Target sequence, a glyoxylase-like metal-dependent hydrolase (beta-lactamase superfamily II) from Bacteroidota: MIQIKKFTFNPVQENTYVLYDETGECIIVDAGCFFDYEKKELDDFISDKQLTPVKLVNTHCHFDHILGITHCRTKYKIPFYAHPEDAFLVERIVEHGDRFGVPVEPVDAPDHPLNEGDQVAFGNSVLEVIHVPGHAPGHLVFYHEKQQFMLAGDVLFYGSIGRTDLPKGNFEQLVFNIKSKLFVLPEETVVYSGHGPETSIGFEKRSNPFLMD

Starting sequence of the 92-residue minibinder: MIKGSRDGNKVVIALKFPYIVDGEKKVLAFRLIYDLDTGELMAELNGGAQPFSPNMFDPEEVEFTEDDQKRLKKMYEDALKLAEEIKKKLSQ

Predicted complex (target, then binder):
Amino acid sequence: MIQIKKFTFNPVQENTYVLYDETGECIIVDAGCFFDYEKKELDDFISDKQLTPVKLVNTHCHFDHILGITHCRTKYKIPFYAHPEDAFLVERIVEHGDRFGVPVEPVDAPDHPLNEGDQVAFGNSVLEVIHVPGHAPGHLVFYHEKQQFMLAGDVLFYGSIGRTDLPKGNFEQLVFNIKSKLFVLPEETVVYSGHGPETSIGFEKRSNPFLMD
Amino acid sequence: MIKGSRDGNKVVIALKFPYIVDGEKKVLAFRLIYDLDTGELMAELNGGAQPFSPNMFDPEEVEFTEDDQKRLKKMYEDALKLAEEIKKKLSQ
């Protein structure tokens, strides 16, 4: 059974998730630890729980979601996975961090691609990969059917959706993909977002002003 | 594209601001959150909230024209009026 630990890191308050199961294997999703004390907080949790990180996986590669990639990659000697259409965001992290007033170091390209219909495996656990572009062109959602949860990054928030004004963003595309790919999932499905609190598919279907039917 | 609703002690107004950059259509989608108890107005963009100001978007970073800035200011003024109208209805 998957356990989920949320951390909120860096100046833009990005949510990083550590997913682990009974085997002690874990994945780190959207590693955003930036300050030394944040890196220590993440590392202490992993050490205290006796977890073994096996993969770094990203919903998308906007700068705030990759600030911790180099630290985790170096410390745990694990590969970095992302959708190929977000590679340009990794290449341009320094430019994007400067634009938001966050001084950042370069991050090396992802080691492996993730695409629609792929799976992310760790321990005895598997997540399904859903491609939901509109906020970022390579934006992925990681879905677990049996436990009814998803890691949605910046696609869907409590009462809102991801911004679509950044490079390669598209509002109509994002709305269409949320409705066609996510709103078809069970209403009880918990949404762990890239910023802020959790929500659910059912709540957002009924209440989200950007997604009203 | 202003839509207002109540969420507990807050009035939430969803805003869609279309504009054009180099022939490409863009949409700035965000929420205004008006606290009925404190009167504080916050803007929520991409899951993060900050105090709202008509000048909170740097026009060079979001590539607004002067006309875009005037249109955004007007949208802000209309949203604030709607929030005050909703507050008045709740006090009746």
């Amino acid at each position: 059974m998957i356990q989920i630990k949320k951390f909120t890191f860096n100046p833009v308050q990005e949510n990083t998730y550590v997913l682990y199961d009974e085997t002690g294997e874990c994945i780190i999703v959207d590693a955003g630890c930036f300050f030394d004390y944040e890196k220590k907080e993440l590392d202490d949790f992993i050490s205290d729980k006796q977890l073994t990180p096996v993969k770094l996986v990203n919903t998308h590669c906007h700068f705030d979601h990759i600030l911790g990639i180099t630290h985790c990659r170096t410390k745990y000697k694990i590969p970095f996975y992302a959708h190929p259409e977000d590679a340009f965001l990794v290449e341009r992290i320094v430019e994007h961090g400067d634009r938001f007033g966050v001084p950042v170091e370069p991050v090396d390209a992802p080691d492996h691609p993730l695409n629609e219909g792929d799976q992310v495996a760790f321990g005895n656990s598997v997540l399904e990969v859903i491609h939901v572009p509109g906020h970022a062109p390579g934006h992925l959602v990681f879905y677990h059917e049996k436990q009814q949860f998803m890691l949605a990054g910046d696609v869907l928030f409590y009462g809102s959706i991801g911004r679509t004004d950044l490079p390669k963003g598209n509002f109509e595309q994002l709305v269409f993909n949320i409705k066609s790919k996510l709103f078809v999932l069970p209403e009880e499905t918990v949404v762990y977002s890239g910023h802020g609190p959790e929500t659910s598919i059912g709540f957002e279907k009924r209440s989200n002003p950007f997604l009203m039917d | 594209m202003i839509k207002g609703s109540r969420d507990g002690n807050k009035v939430v107004i969803a805003l869609k601001f279309p504009y054009i950059v180099d022939g490409e259509k863009k949409v700035l989608a965000f929420r205004l959150i008006y606290d009925l108890d404190t009167g504080e107005l916050m803007a929520e963009l991409n899951g993060g909230a900050q105090p709202f100001s008509p000048n909170m978007f740097d026009p060079e970073e979001v590539e607004f024209t002067e006309d875009d800035q005037k249109r955004l200011k007007k949208m802000y003024e209309d949203a604030l009026k709607l929030a005050e109208e909703i507050k008045k209805k709740l006090s009746q």

The site lay mostly on target loops, including D154 to L166 and P209 to M212, with helical residues such as R99 and F171 also taking part. All structures and outcomes were computed, not measured, with each substitution's effect inferred from the predicted interface.

The first candidate carried A14->R in the binder's second strand, where alanine rested against target P209 and F210. Against the starting design, it lost heavily on predicted affinity. No reliable bound arrangement emerged, probably because arginine could not fit the space occupied by a methyl group.

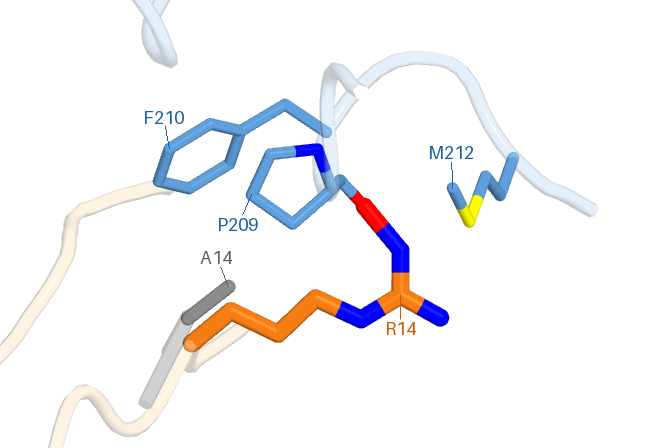
A14->R near target P209, F210 and M212, with the old side chain gray, the new one orange and target residues blue. Only one of the repeated predictions is pictured each time, with dashes for its possible hydrogen bonds; the text goes by what most predictions agree on, which may be fewer bonds.

N46->S replaced a binder loop residue that lay against target F157 and R163 and hydrogen-bonded to D154 and the R163 backbone. With this substitution, recognition was predicted to deteriorate sharply. Serine only grazed F157 and R163 and made neither hydrogen bond, apparently being too short to reach.

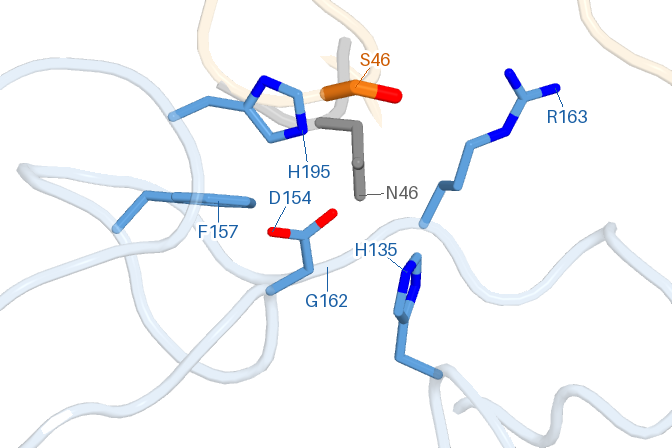
N46->S among target D154, F157 and R163.

R31->Y altered the binder's third strand, where arginine contacted target G159 and F210. Modelling suggested that it greatly hindered recognition. Tyrosine kept both partners, touched target S160 and hydrogen-bonded to the G159 backbone, so the contacts did not explain the loss.

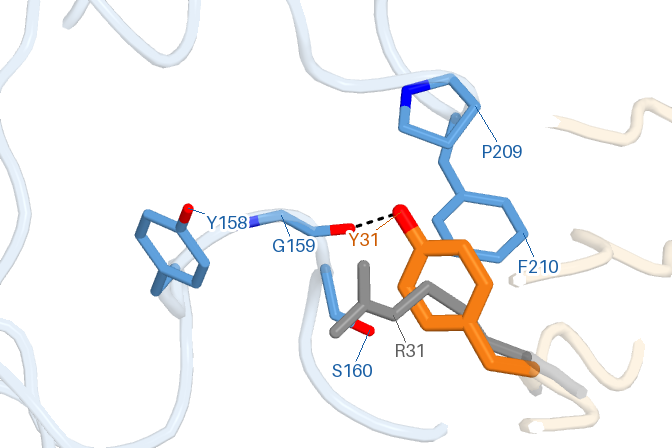
R31->Y beside target G159, S160 and F210.

P18->E replaced a second-strand proline that had no consistent contact with the target. The change seemed to help predicted binding, and this candidate became the current lead. Glutamate also stayed clear of the target, while target F210 gained binder M1 as a partner and lost binder K16. The benefit may have been indirect, since replacing proline restores a backbone NH and can make a strand more regular.

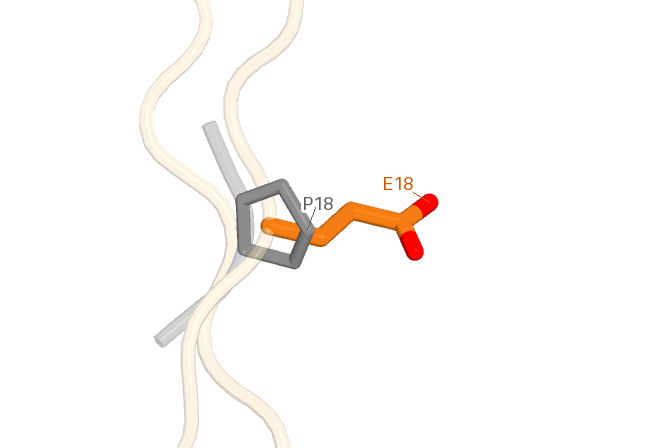
P18->E, with no target residue close enough to be drawn.

K16->P, on the same strand, replaced a lysine lying against target F171. Placed in the current lead, it appeared strongly unfavorable to modelled binding. Proline touched target F210 instead of F171, and binder M1 lost its F210 contact. Loss of the F171 contact and distortion of the strand were both plausible causes.

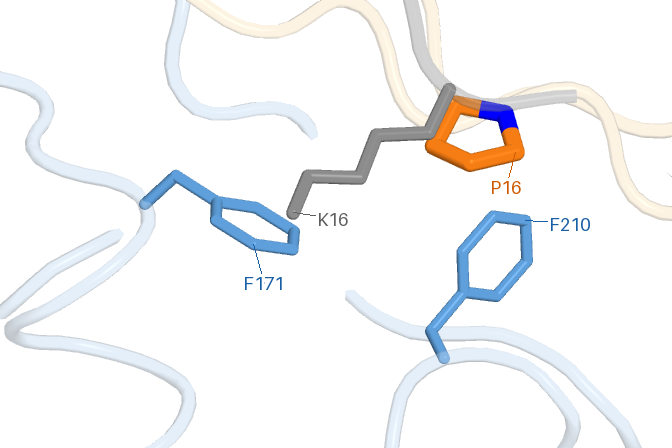
K16->P near target F171 and F210.

G48->I added a side chain in the binder's fifth strand, where glycine had no lasting target contact. This candidate was predicted to bind more avidly than the current lead, and the substitution was carried forward with P18->E. Isoleucine reached target V12 and H195, probably burying additional surface, and its branched side chain also suits a strand.

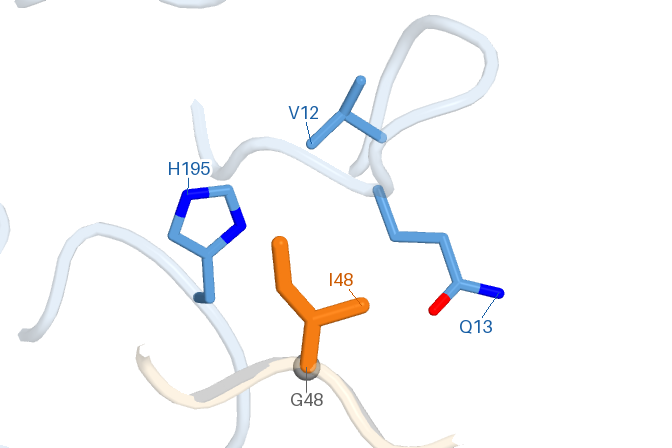
G48->I beside target V12, Q13 and H195.

N46->D put an acid in place of the binder amide that hydrogen-bonded to target D154 and the R163 backbone. Against the current lead, the candidate lost on predicted affinity. Aspartate kept the packing and the backbone bond, and binder K26 gained a bond to the target G169 backbone. However, the bond to D154 gave way to a close pair of negative charges, the likely source of the penalty.

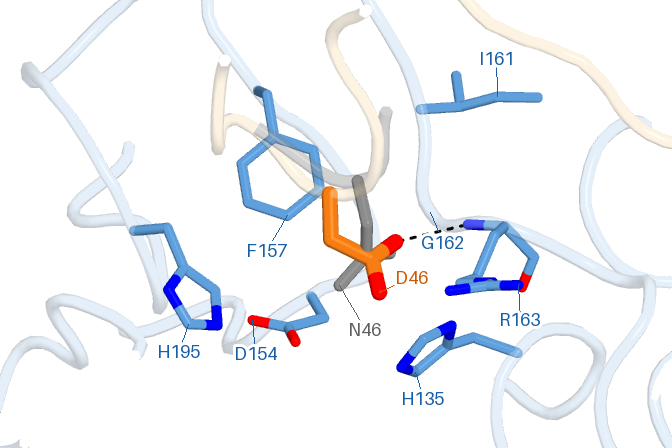
N46->D among target D154, F157 and R163.

A14->N enlarged the binder alanine that sat against target P209 and F210. With it in place, recognition was expected to deteriorate. Asparagine retained both contacts, but the interface shifted: binder K16 moved from target F171 to F210, binder M1 left F210, and binder K25 lost its salt bridge to target E172. New contacts from binder L28 and M56 evidently did not compensate. As with arginine, crowding was a likely cause.

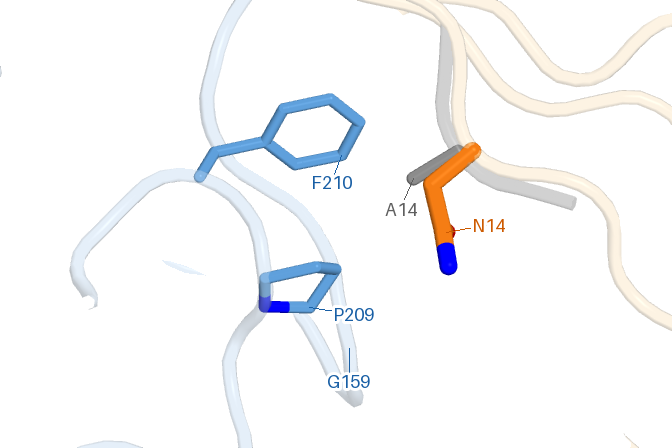
A14->N near target G159, P209 and F210.

K16->F exchanged the binder lysine on target F171 for an aromatic residue. The model suggested that this hindered recognition. Phenylalanine touched both F171 and F210, while binder M1 lost contact with F210. The ring may have displaced useful packing, although the contacts gave no firm explanation.

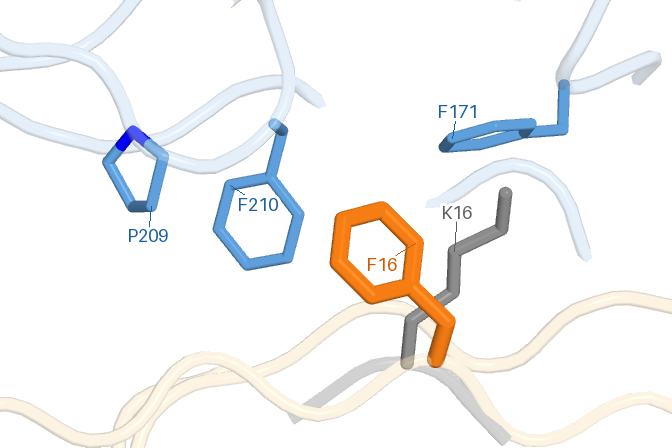
K16->F beside target F171, P209 and F210.

K16->P was next tested in the lead containing I48, where the lysine still contacted target F171. The change seemed to hurt predicted binding severely. Proline again traded F171 for F210, and binder M1 lost F210, although binder L28 gained target D165. A penalty larger than that of phenylalanine was consistent with an added cost to the strand backbone.

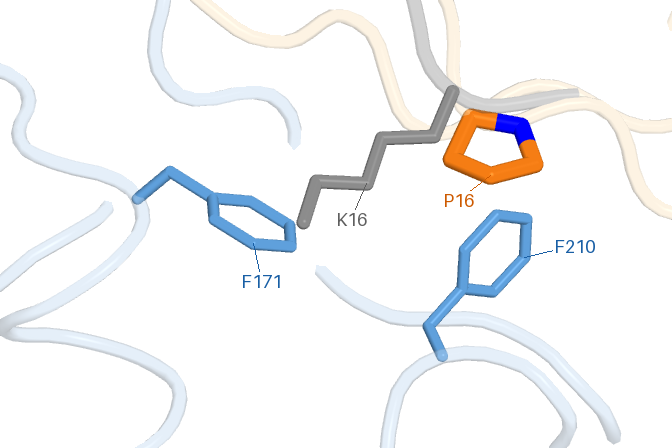
K16->P with target F171 and F210.

V27->E replaced a third-strand valine that rested on target F171 and hydrogen-bonded through its backbone to target T164. In the current lead, it appeared unfavorable to computed binding. Both contacts persisted, suggesting that a charged side chain was simply a poorer partner than valine for the nonpolar ring.

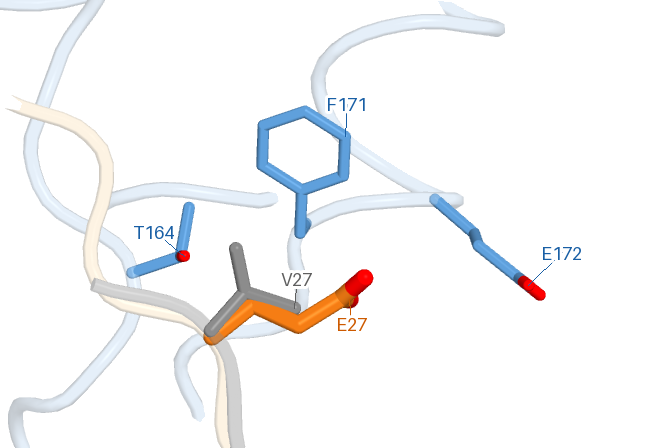
V27->E near target T164, F171 and E172.

V62->Y altered a binder loop residue that only brushed target D165. The candidate was expected to bind more avidly than the current lead, and the substitution was retained alongside P18->E and G48->I. Tyrosine hydrogen-bonded to target R163, while binder L28 gained contact with D165 and binder I48 lost target V12. The long reach of the hydroxyl-bearing side chain probably accounted for the gain.

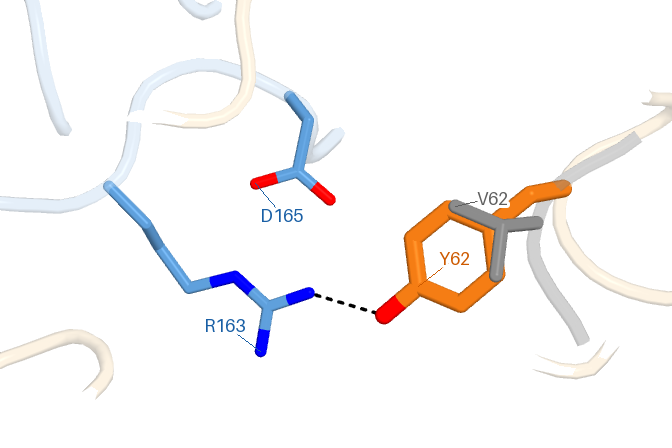
V62->Y beside target R163 and D165.

E61->Q neutralized the binder loop glutamate that formed a salt bridge with target R99. The candidate roughly tied with the current lead on predicted affinity and was not kept. Glutamine scarcely reached R99, and binder K3 settled against target P209. The salt bridge may have contributed little, as is common for ion pairs exposed to water.

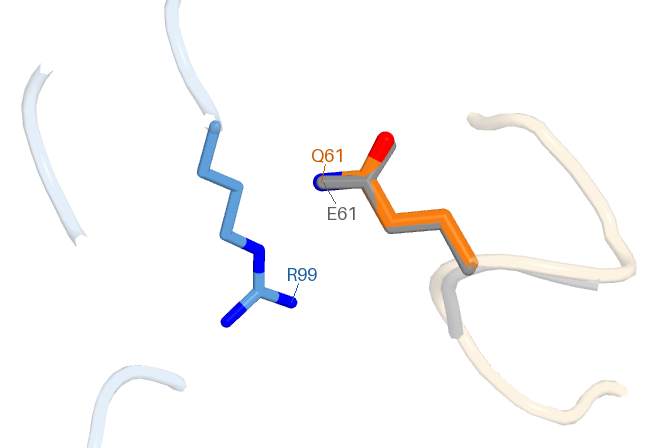
E61->Q near target R99.

K3->Y replaced a first-strand lysine that hydrogen-bonded to the backbone of target P209. Recognition was predicted to continue essentially unaltered, and the lysine stayed. Tyrosine lay against target P209 and M212, perhaps exchanging the hydrogen bond for packing of similar value.

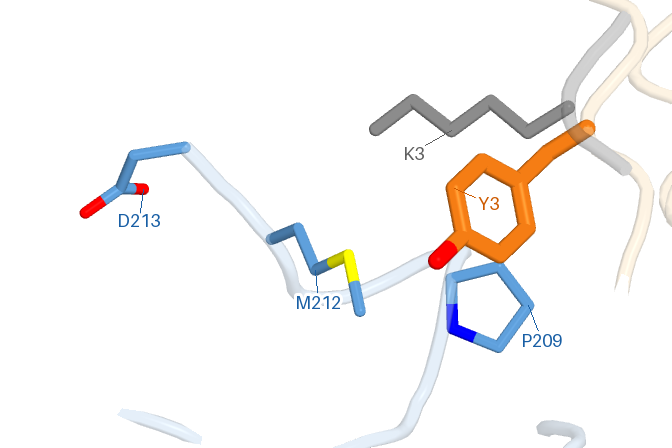
K3->Y beside target P209, M212 and D213.

A83->I enlarged a residue of the binder's helix that made no regular target contact. Modelling suggested no appreciable effect on recognition, and the current lead stood. Isoleucine likewise stayed off the interface, which probably explained the tolerance.

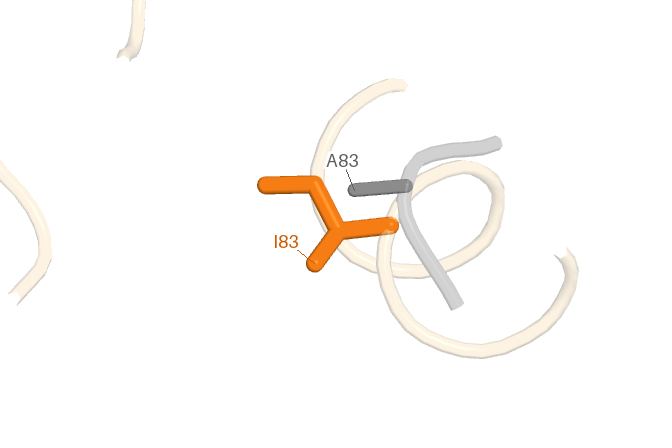
A83->I, with no target residue within drawing range.

M1->F changed the binder's first residue, which contacted target F210. It seemed to do little for predicted binding and was not adopted. Phenylalanine kept that contact, while binder K3 gained packing with target P209 and a bond to the M212 backbone. Either hydrophobic side chain apparently served.

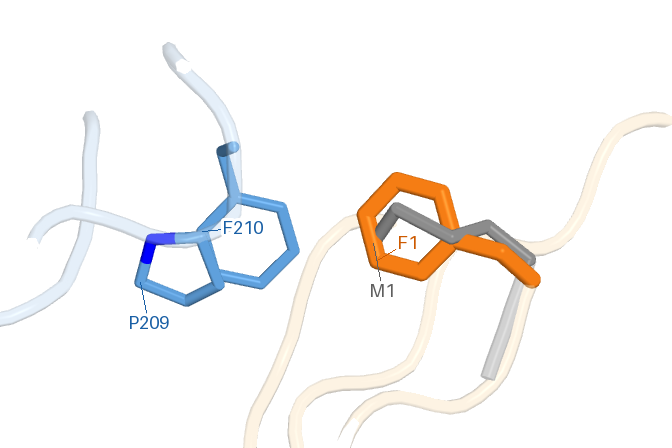
M1->F near target P209 and F210.

K16->R conserved the charge of the binder lysine on target F171. In the current lead, it appeared inconsequential for modelled binding and was not retained. Arginine kept the F171 contact, and binder K3 gained packing with target P209. Taken with proline and phenylalanine, this suggested a preference for a long, flexible, positive side chain.

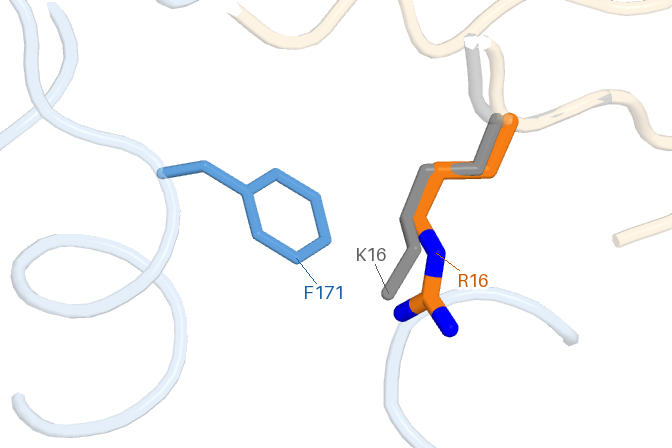
K16->R beside target F171.

R31->Y was then tested in the current lead, where arginine still lay against target G159 and F210. The candidate was predicted to bind far less avidly. Tyrosine contacted target G159, S160, P209 and F210 and hydrogen-bonded to the G159 backbone, but binder D7 lost its hydrogen bond and packing with target Y158. That loss had not accompanied the earlier R31->Y candidate, so removal of arginine's charge or flexibility was a more plausible shared cause.

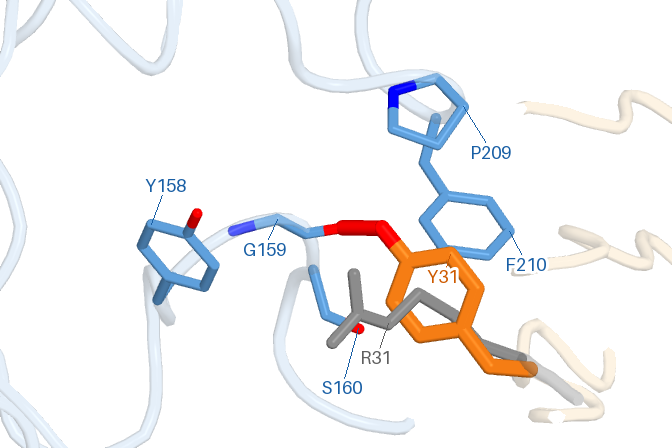
R31->Y among target Y158, G159, S160, P209 and F210.

The best design overall combined P18->E, G48->I and V62->Y. It ranked far above the start in predicted binding, and its interface was modelled with confidence.

Final sequence: MIKGSRDGNKVVIALKFEYIVDGEKKVLAFRLIYDLDTGELMAELNGIAQPFSPNMFDPEEYEFTEDDQKRLKKMYEDALKLAEEIKKKLSQ

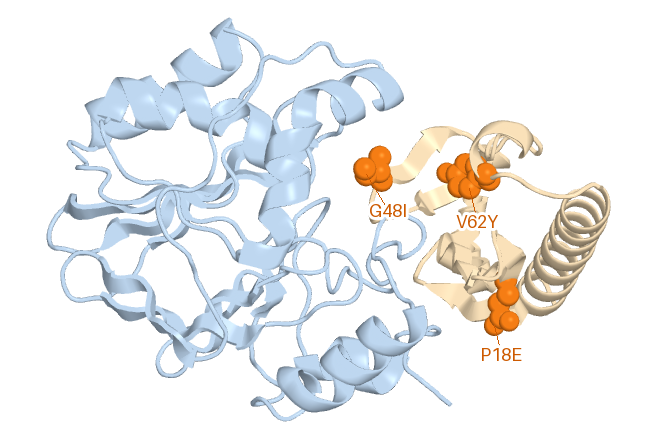
The final complex, with the target pale blue, the binder pale orange and the substituted side chains E18, I48 and Y62 as orange spheres.

Overall, the predictions favored a binder whose strands covered target F171, P209 and F210 with a small residue at position 14, a nonpolar one at 27, lysine or arginine at 16, and arginine at 31. At target D154 and R163 they favored a neutral asparagine at binder position 46, with tyrosine at 62 also bonding to R163. Isoleucine at binder position 48, against target H195, and glutamate rather than proline at 18 were also preferred, while positions 1, 3, 61 and 83 tolerated the substitutions tried. The predictions disfavored larger residues at binder position 14, proline in the second strand, the aromatic replacements at 16 and 31, negative charge at 27 or 46, and a shortened side chain at 46.